# Side-chain swaps in a minibinder against alkyl hydroperoxide reductase E

The target was alkyl hydroperoxide reductase E from Actinomycetes.

Target sequence: MAVGAGDVAPDFELPDQHGAPVRLSSVLAGGTPVVLVFYPLAFSGVCAAELSELRDALPRFTAAGARLLTVSVDSVFAHRAWADREGYEFPMLSDFWPHGEVAASYGVFDDEKGVALRGTFVIACDGVVRWAVVNPIPSARDAGEYLTVLAELS

Starting binder sequence: GLEYFEQFVDDFRFYVENWDKGPYNPRKVIWGMDPDEALEWISNNSDAFFLAIDEAIESGKLDREKLERLKEEAKELAEKMLEFAREEKAEQ

Co-folded model of the target and the binder:
Amino acid sequence: MAVGAGDVAPDFELPDQHGAPVRLSSVLAGGTPVVLVFYPLAFSGVCAAELSELRDALPRFTAAGARLLTVSVDSVFAHRAWADREGYEFPMLSDFWPHGEVAASYGVFDDEKGVALRGTFVIACDGVVRWAVVNPIPSARDAGEYLTVLAELS
Amino acid sequence: GLEYFEQFVDDFRFYVENWDKGPYNPRKVIWGMDPDEALEWISNNSDAFFLAIDEAIESGKLDREKLERLKEEAKELAEKMLEFAREEKAEQ
């Protein structure tokens, strides 16, 4: 079952596109709520549209005092190549091995397709999920909803 | 550093060596993907690795001999993974 509002966000530690470890609980302990965005695959059209929207909105997430983290099963090398090409500056976390394990812990791993669904989780500093959406693979999400949720946290 | 390349090769080797085994059965997990998507995923990730390791070799900042060995092993593993994906596609 997918993680939802009111649930404790499963902790994890994954490398970003530079190979640096990012642990969810460490970010939250710093007093920063997290917008955690799972997506199926790097270099795909729908994923590119979604991540480019996040790139363009990144200053608004920062102004809201939030940390944006994205996750897919791609390697750190694929994430780095994609980030360099598209100008993505937010962390792109690699759920490469064990394949999709973090996505599965959030209930958003599609084991028939071997990729994450389009799940977004807004996680407060206490580690509790305040809002979640899970879209099927073909259906893009709306980053404006994340910003609205962040504005309502206080 | 060198550990990024080592970790990728170790993970890829695990996929190949445990292809149809154990509780984290790579065949089952990866080939839940559509076979064309699986082939693309394998290709994109291995291509990205080869680009990065070639850059590292050319930089001269890391142990060249070790990077060359990792690169050669990665080539063999990627070829095997692509072979698995082609076999899966042919069965569908």
């Amino acid at each position: 079952m997918a993680v939802g509002a009111g649930d404790v966000a499963p902790d994890f530690e994954l490398p970003d596109q530079h190979g640096a470890p990012v642990r969810l609980s460490s970010v939250l302990a710093g007093g920063t709520p997290v917008v955690l965005v799972f997506y199926p695959l790097a270099f795909s059209g729908v994923c590119a549209a979604e991540l480019s929207e996040l790139r363009d909105a990144l200053p608004r997430f920062t102004a809201a005092g939030a940390r944006l983290l994205t996750v897919s099963v791609d390697s750190v090398f694929a994430h780095r190549a994609w980030a360099d090409r598209e100008g993505y500056e937010f962390p792109m976390l690699s759920d490469f091995w064990p394949h999709g394990e973090v996505a599965a812990s959030y209930g958003v791993f599609d084991d028939e397709k071997g990729v994450a669904l389009r799940g977004t989780f807004v996680i407060a500093c206490d580690g509790v999920v305040r809002w979640a959406v899970v879209n099927p693979i073909p259906s893009a999400r709306d980053a404006g909803e994340y910003l609205t949720v962040l504005a309502e946290l206080s | 550093g060198l550990e990024y390349f080592e970790q990728f090769v170790d993970d890829f080797r695990f996929y190949v060596e445990n292809w149809d085994k154990g509780p984290y059965n790579p065949r089952k997990v990866i080939w839940g993907m559509d076979p064309d998507e699986a082939l693309e995923w394998i290709s994109n990730n291995s291509d990205a690795f080869f680009l990065a390791i070639d850059e590292a070799i050319e930089s001269g900042k890391l142990d060249r001999e070790k990077l060359e060995r990792l690169k050669e092993e990665a080539k063999e593993l990627a070829e095997k993974m692509l072979e698995f994906a082609r076999e899966e596609k042919a069965e569908q």

All structures and outcomes described here were predicted by computation, and none was measured.

## N45E

N45E in the binder gave a variant likely on par with the starting design, which remained the reference. Asn45, in helix 3, hydrogen-bonded to the side chain and backbone of target Ser75. Glutamate kept both bonds and added contact with target Asp74, although bringing two negative charges together may have cancelled any benefit.

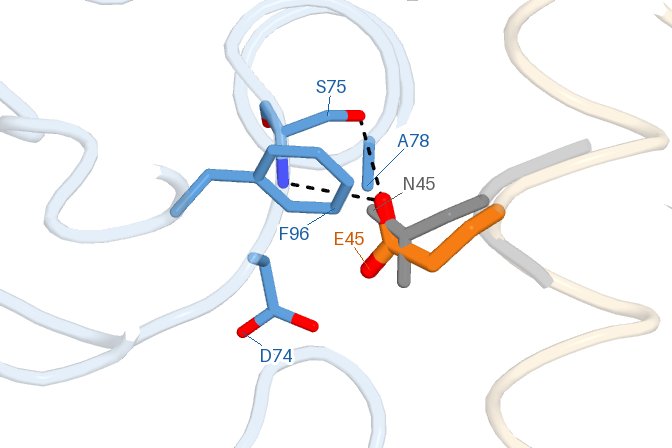
N45E near target Asp74, Ser75, Ala78 and Phe96, with the old side chain gray, the new one orange and target residues blue. Dashes in these pictures mark polar contacts in a single prediction; only those that persist from model to model count as bonds in the text.

## F8I

Of the reference and the F8I variant, the better predicted binder was the reference. Phe8, in helix 1, lay against target Ser75, Phe77 and Phe96. With isoleucine, the binder could not be placed reliably, suggesting that a smaller, branched side chain could not replace a flat ring among these aromatic residues.

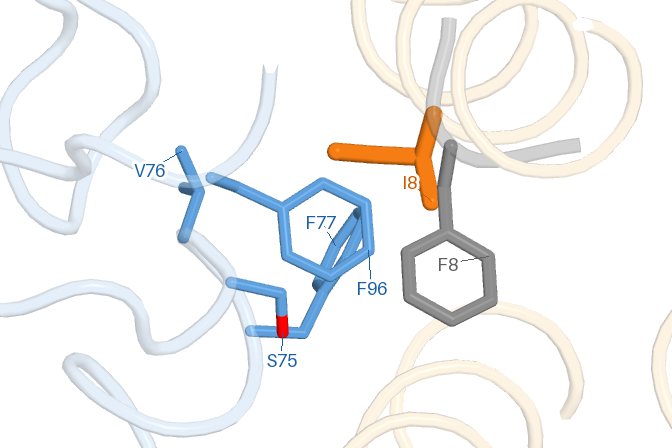
F8I with target Ser75, Val76, Phe77 and Phe96.

## A48W

The next swap, A48W, was predicted to give a looser binder than the reference. Ala48, in helix 3, rested against target Phe77 and Ala78. No dependable complex emerged with tryptophan, probably because its bulk did not fit where the helix approached the target closely.

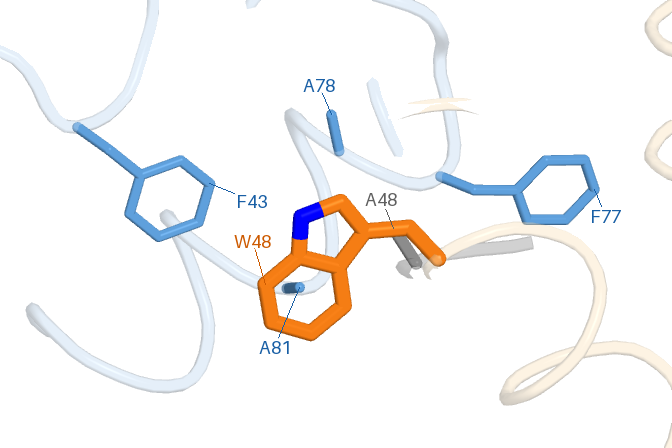
A48W with target Phe43, Phe77, Ala78 and Ala81.

## F8K and F14Y

F8K and F14Y were made together, and they hurt predicted binding. In helix 1, Phe8 had contacted target Ser75, Phe77 and Phe96, while Phe14 met target Trp97. The variant had no well-defined binding mode. Placing a charged lysine in an aromatic patch was a plausible cause, although neither swap was tested alone.

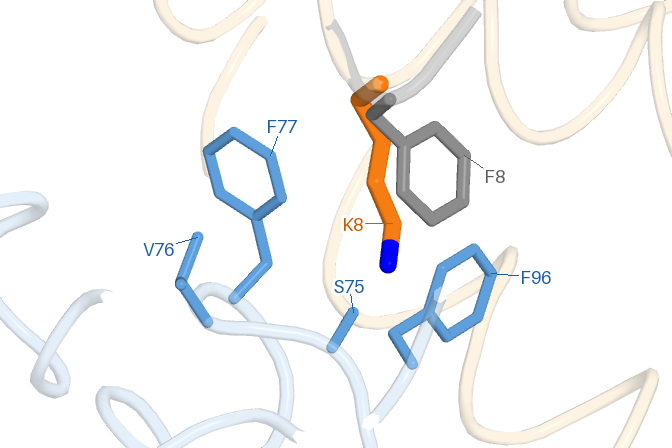
F8K, with the variant laid onto the earlier design's pose, near target Ser75, Val76, Phe77 and Phe96.

## W41H

For this binder, W41H hindered modelled binding. Trp41, in helix 3, spanned target Leu41, Val73, Phe96 and His99 and hydrogen-bonded to target Asp74. The histidine variant's placement was uncertain. Its smaller, more polar ring presumably covered too little of this largely hydrophobic surface.

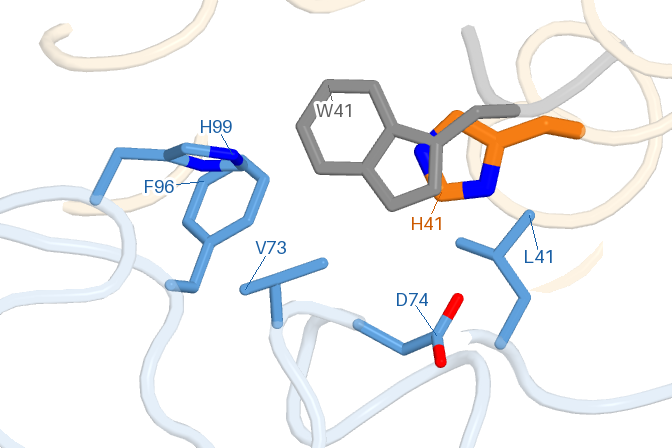
W41H with target Leu41, Val73, Asp74, Phe96 and His99.

## D11E and A52I

D11E with A52I gave a binder likely on par with the reference, and neither swap was kept. In helix 1, Glu11 held an acidic group against target Phe96 and Trp97, as aspartate had. In helix 3, Ile52 retained alanine's contact with target Phe77 and also reached target Arg80, while binder Phe8 lost contact with target Phe96. Small opposing effects could not be excluded.

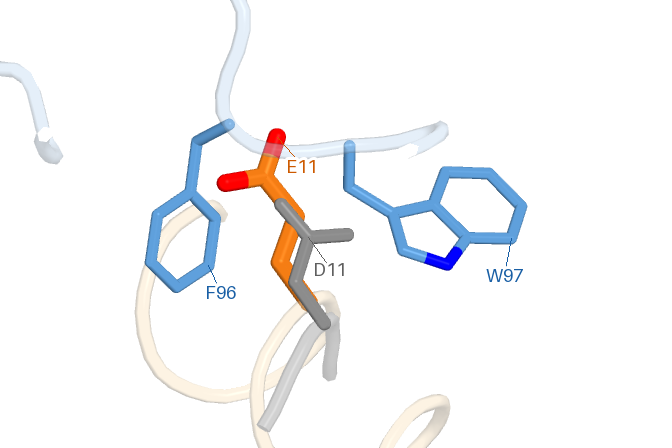
D11E with target Phe96 and Trp97.

## F49Y

Between the reference and the F49Y variant, neither was predicted to bind better, so the reference stood. Both rings at this helix 3 position touched target Phe77, and tyrosine's hydroxyl found no hydrogen-bond partner on the target.

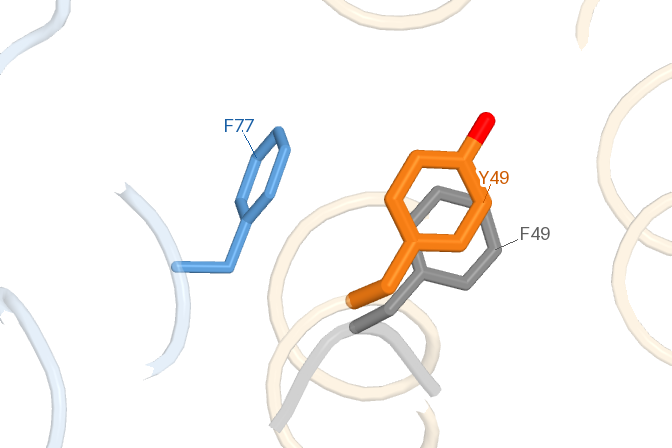
F49Y beside target Phe77.

## F49M

At the same position, F49M gave a binder predicted to be tighter than the reference, and this variant became the new reference. Methionine touched target Phe77 just as phenylalanine had, so the contacts did not explain the gain. Its flexible, nonpolar chain may have fitted the target's ring better than phenylalanine or tyrosine could.

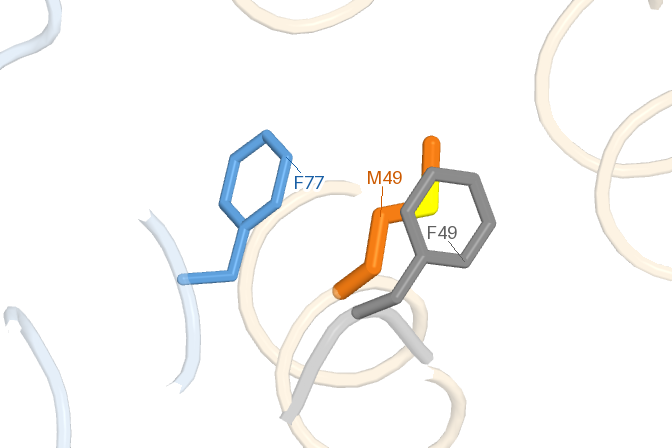
F49M beside target Phe77.

## V29H and W41Y

V29H and W41Y came next, and together they hurt predicted binding. Val29, in helix 2, had contacted target His99 and Phe109. Binder Trp41 had covered target Leu41, Phe96 and His99 and hydrogen-bonded to target Asp74. The variant yielded no reliable complex. As with W41H, a smaller ring at position 41 may have been inadequate, but V29H could also have contributed.

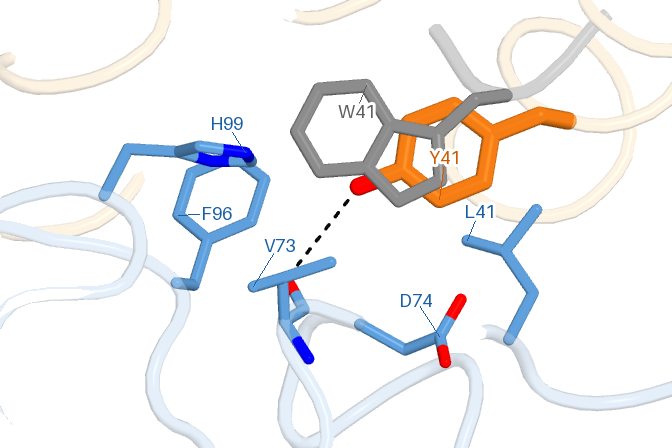
W41Y with target Leu41, Val73, Asp74, Phe96 and His99.

## D11A

For this binder, D11A greatly helped predicted binding, and it joined F49M in the reference. Alanine kept aspartate's contacts with target Phe96 and Trp97. Binder Tyr4, Gln7 and Val29 gained contacts with target Pro15, Trp97 and Gly114, respectively, although binder Tyr15 lost its hydrogen bond to the backbone of target Phe96.

A carboxylate is costly to strip of water, so a small nonpolar side chain probably suited these aromatic rings better. That reading also fitted the unchanged outcome of the variant containing D11E, which had preserved the charge.

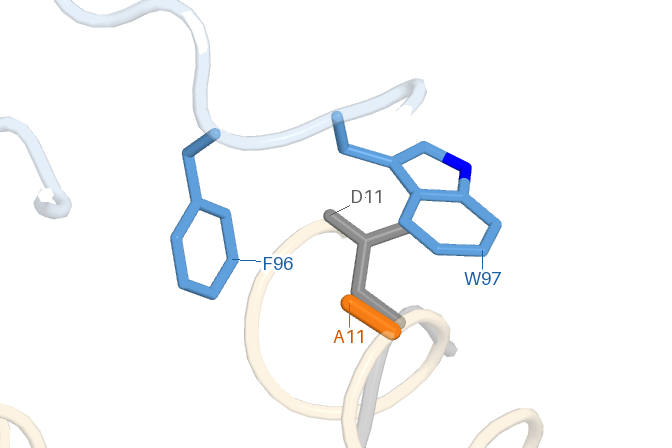
D11A, with the old binder laid onto the new pose, near target Phe96 and Trp97.

## Y15L

Y15L likely made a poorer binder than the reference. Tyr15, in helix 1, hydrogen-bonded to target His99, whereas leucine touched target Trp97 instead. Binder Phe8 and Val29 also lost contact with target Ser75 and Gly114, respectively. New contacts from binder Ile30 and Met33 apparently did not compensate, and the missing aromatic ring may have mattered.

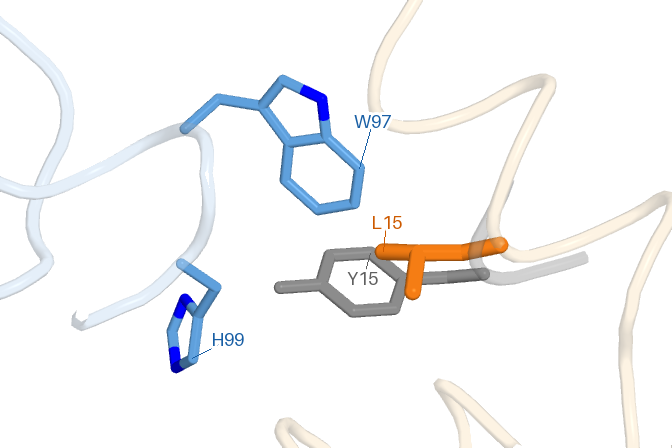
Y15L with target Trp97 and His99.

## Y4M

Of the reference and the Y4M variant, neither was the better predicted binder, and tyrosine was retained. Tyr4, in helix 1, lay against target Pro15, Gly19, Val76 and Phe77. Methionine kept all but the Gly19 contact, suggesting that a sizeable hydrophobic side chain sufficed here.

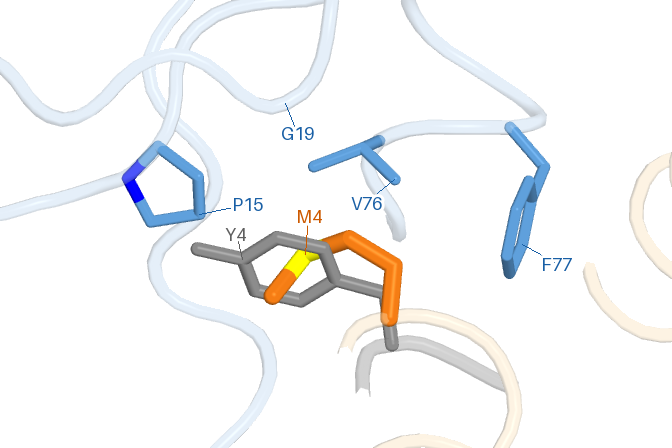
Y4M with target Pro15, Gly19, Val76 and Phe77.

## F14Y and V29S

F14Y combined with V29S gave a binder predicted to be tighter than the reference, and both swaps were carried forward. Tyr14 preserved phenylalanine's contact with target Trp97. Ser29 only grazed target Gly114, which valine had contacted, and binder Met33 now met that glycine. These modest shifts did not clearly explain the gain, and neither swap could be credited alone. The result did point toward F8K as the liability in the earlier pairing with F14Y.

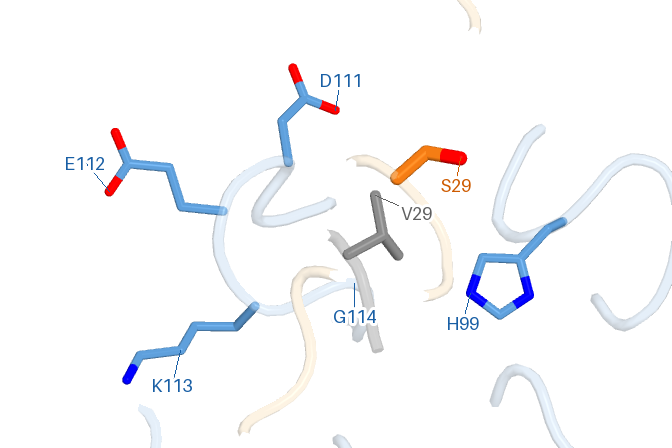
V29S with target His99, Asp111, Glu112, Lys113 and Gly114.

## A11R and F12W

A11R and F12W were then paired in helix 1, and they severely hurt predicted binding. Arg11 still touched target Phe96 and Trp97, but brought bulk and charge where alanine had neither. Binder Phe12 had contacted target Phe96, whereas tryptophan found no consistent partner. Binder Asn45 also lost its contact and hydrogen bond with target Asp74. Either swap may have disturbed how the helices sat on the target.

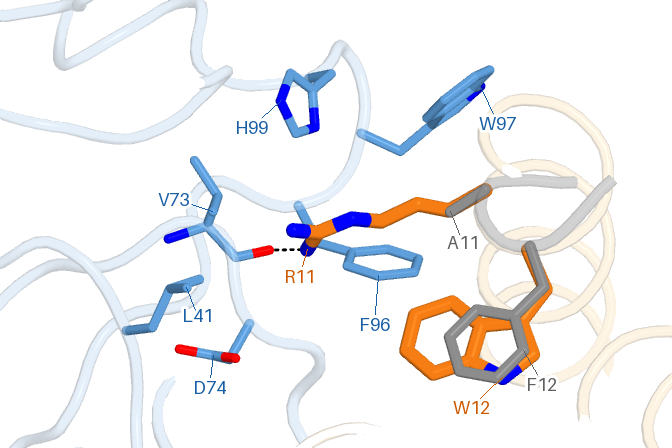
A11R and F12W, with the old binder laid onto the new pose, near target Asp74, Phe96, Trp97 and His99.

## I30V

For this binder, I30V was predicted to be binding-neutral and was not kept. Both side chains at this helix 2 position touched target His99, so isoleucine's extra carbon appeared dispensable.

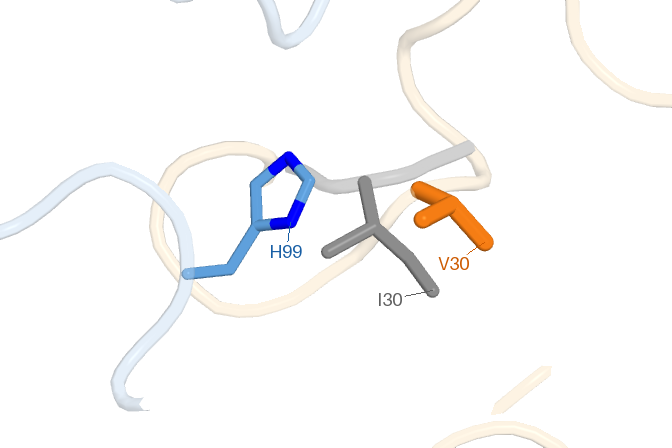
I30V beside target His99.

## F5K

F5K likely made a far poorer binder than the reference. Phe5, in helix 1, belonged to the hydrophobic cluster around target Phe77, and the lysine variant could not be positioned with confidence. Trading an aromatic ring for a charged chain probably disrupted that cluster.

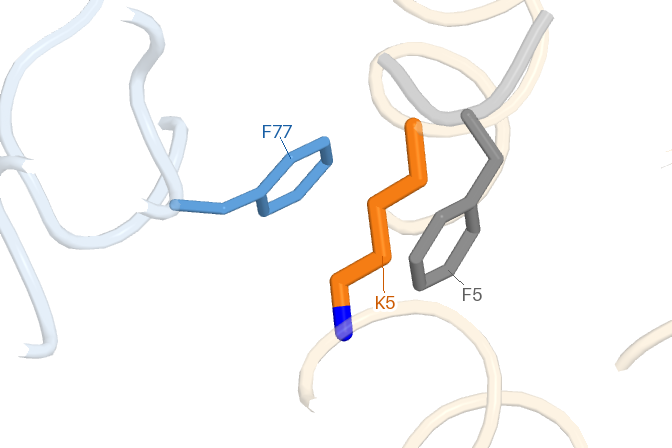
F5K beside target Phe77.

## Y15W

Between the reference and the Y15W variant, the predictions favored neither, and tyrosine stayed. In this reference, Tyr15 touched only target Trp97. Tryptophan also reached target Phe96 and His99, and binder Trp41 gained contact with target Asp74, while binder Met33 lost target Gly114. Taken with Y15L, this suggested that an aromatic ring was useful here but that a larger one added little.

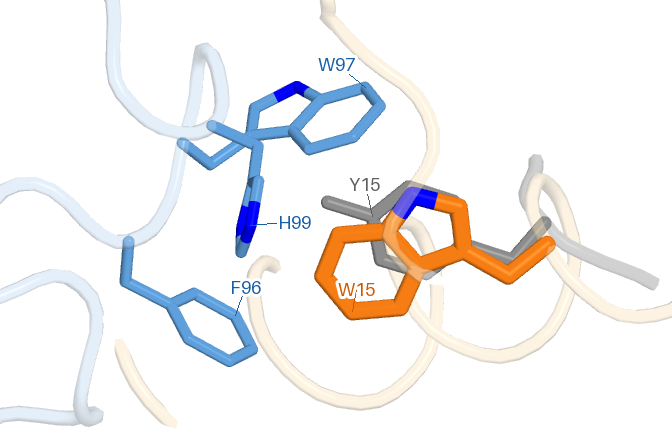
Y15W with target Phe96, Trp97 and His99.

## A11G and I30P

A11G together with I30P gave a binder predicted to be much looser than the reference. Without alanine's methyl group, Gly11 scarcely reached target Phe96 and Trp97. Pro30 did not maintain isoleucine's contact with target His99, although binder Tyr15 now touched that residue. Glycine and proline both tend to destabilize helices, so either could have weakened the fold as well as the interface.

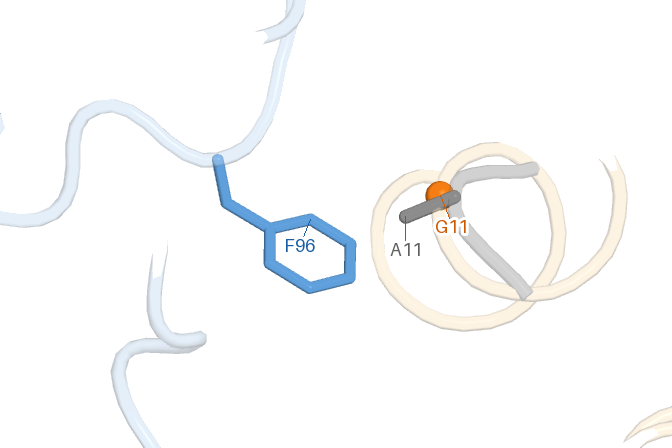
A11G, with the old binder laid onto the new pose, beside target Phe96.

## The design with D11A, F14Y, V29S and F49M

The best design overall carried these four swaps. It had a confidently modelled interface and was predicted to bind far better than the start.

Final binder sequence: GLEYFEQFVDAFRYYVENWDKGPYNPRKSIWGMDPDEALEWISNNSDAMFLAIDEAIESGKLDREKLERLKEEAKELAEKMLEFAREEKAEQ

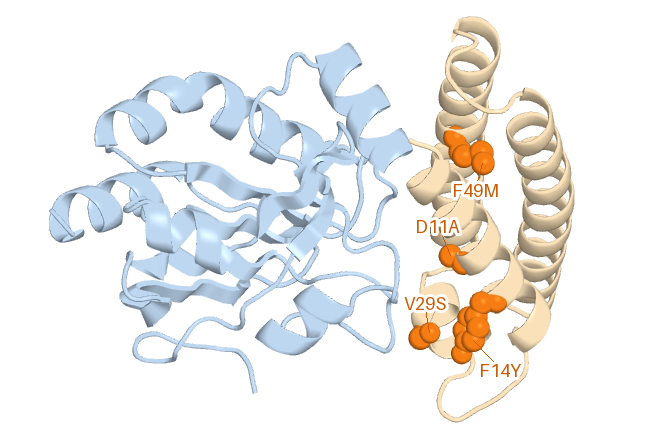
The whole final complex, with the target pale blue, the binder pale orange and side chains that differ from the start as orange spheres.

## What the predictions favored

The predictions favored a largely nonpolar binder face covering two aromatic patches. Target Phe77 was surrounded by binder Tyr4, Phe5, Phe8, Ala48, Met49 and Ala52. Phenylalanine was preferred at positions 5 and 8, a small residue at 48 and flexible methionine at 49, while position 4 accepted tyrosine or methionine.

Against target Phe96, Trp97 and His99, the favored binder had alanine at 11, the swap with the largest predicted gain, along with tryptophan at 41 and an aromatic ring at 15. It retained Phe12, tolerated isoleucine or valine at 30, and benefited from Tyr14 and Ser29 as a pair. Asparagine or glutamate at binder position 45 supplied hydrogen bonds to target Ser75.

The predictions argued against charge facing either patch, smaller side chains at binder positions 8 and 41, and bulk at 48. Glycine at 11, tryptophan at 12 and proline at 30 also looked best avoided, though each was seen only alongside another swap.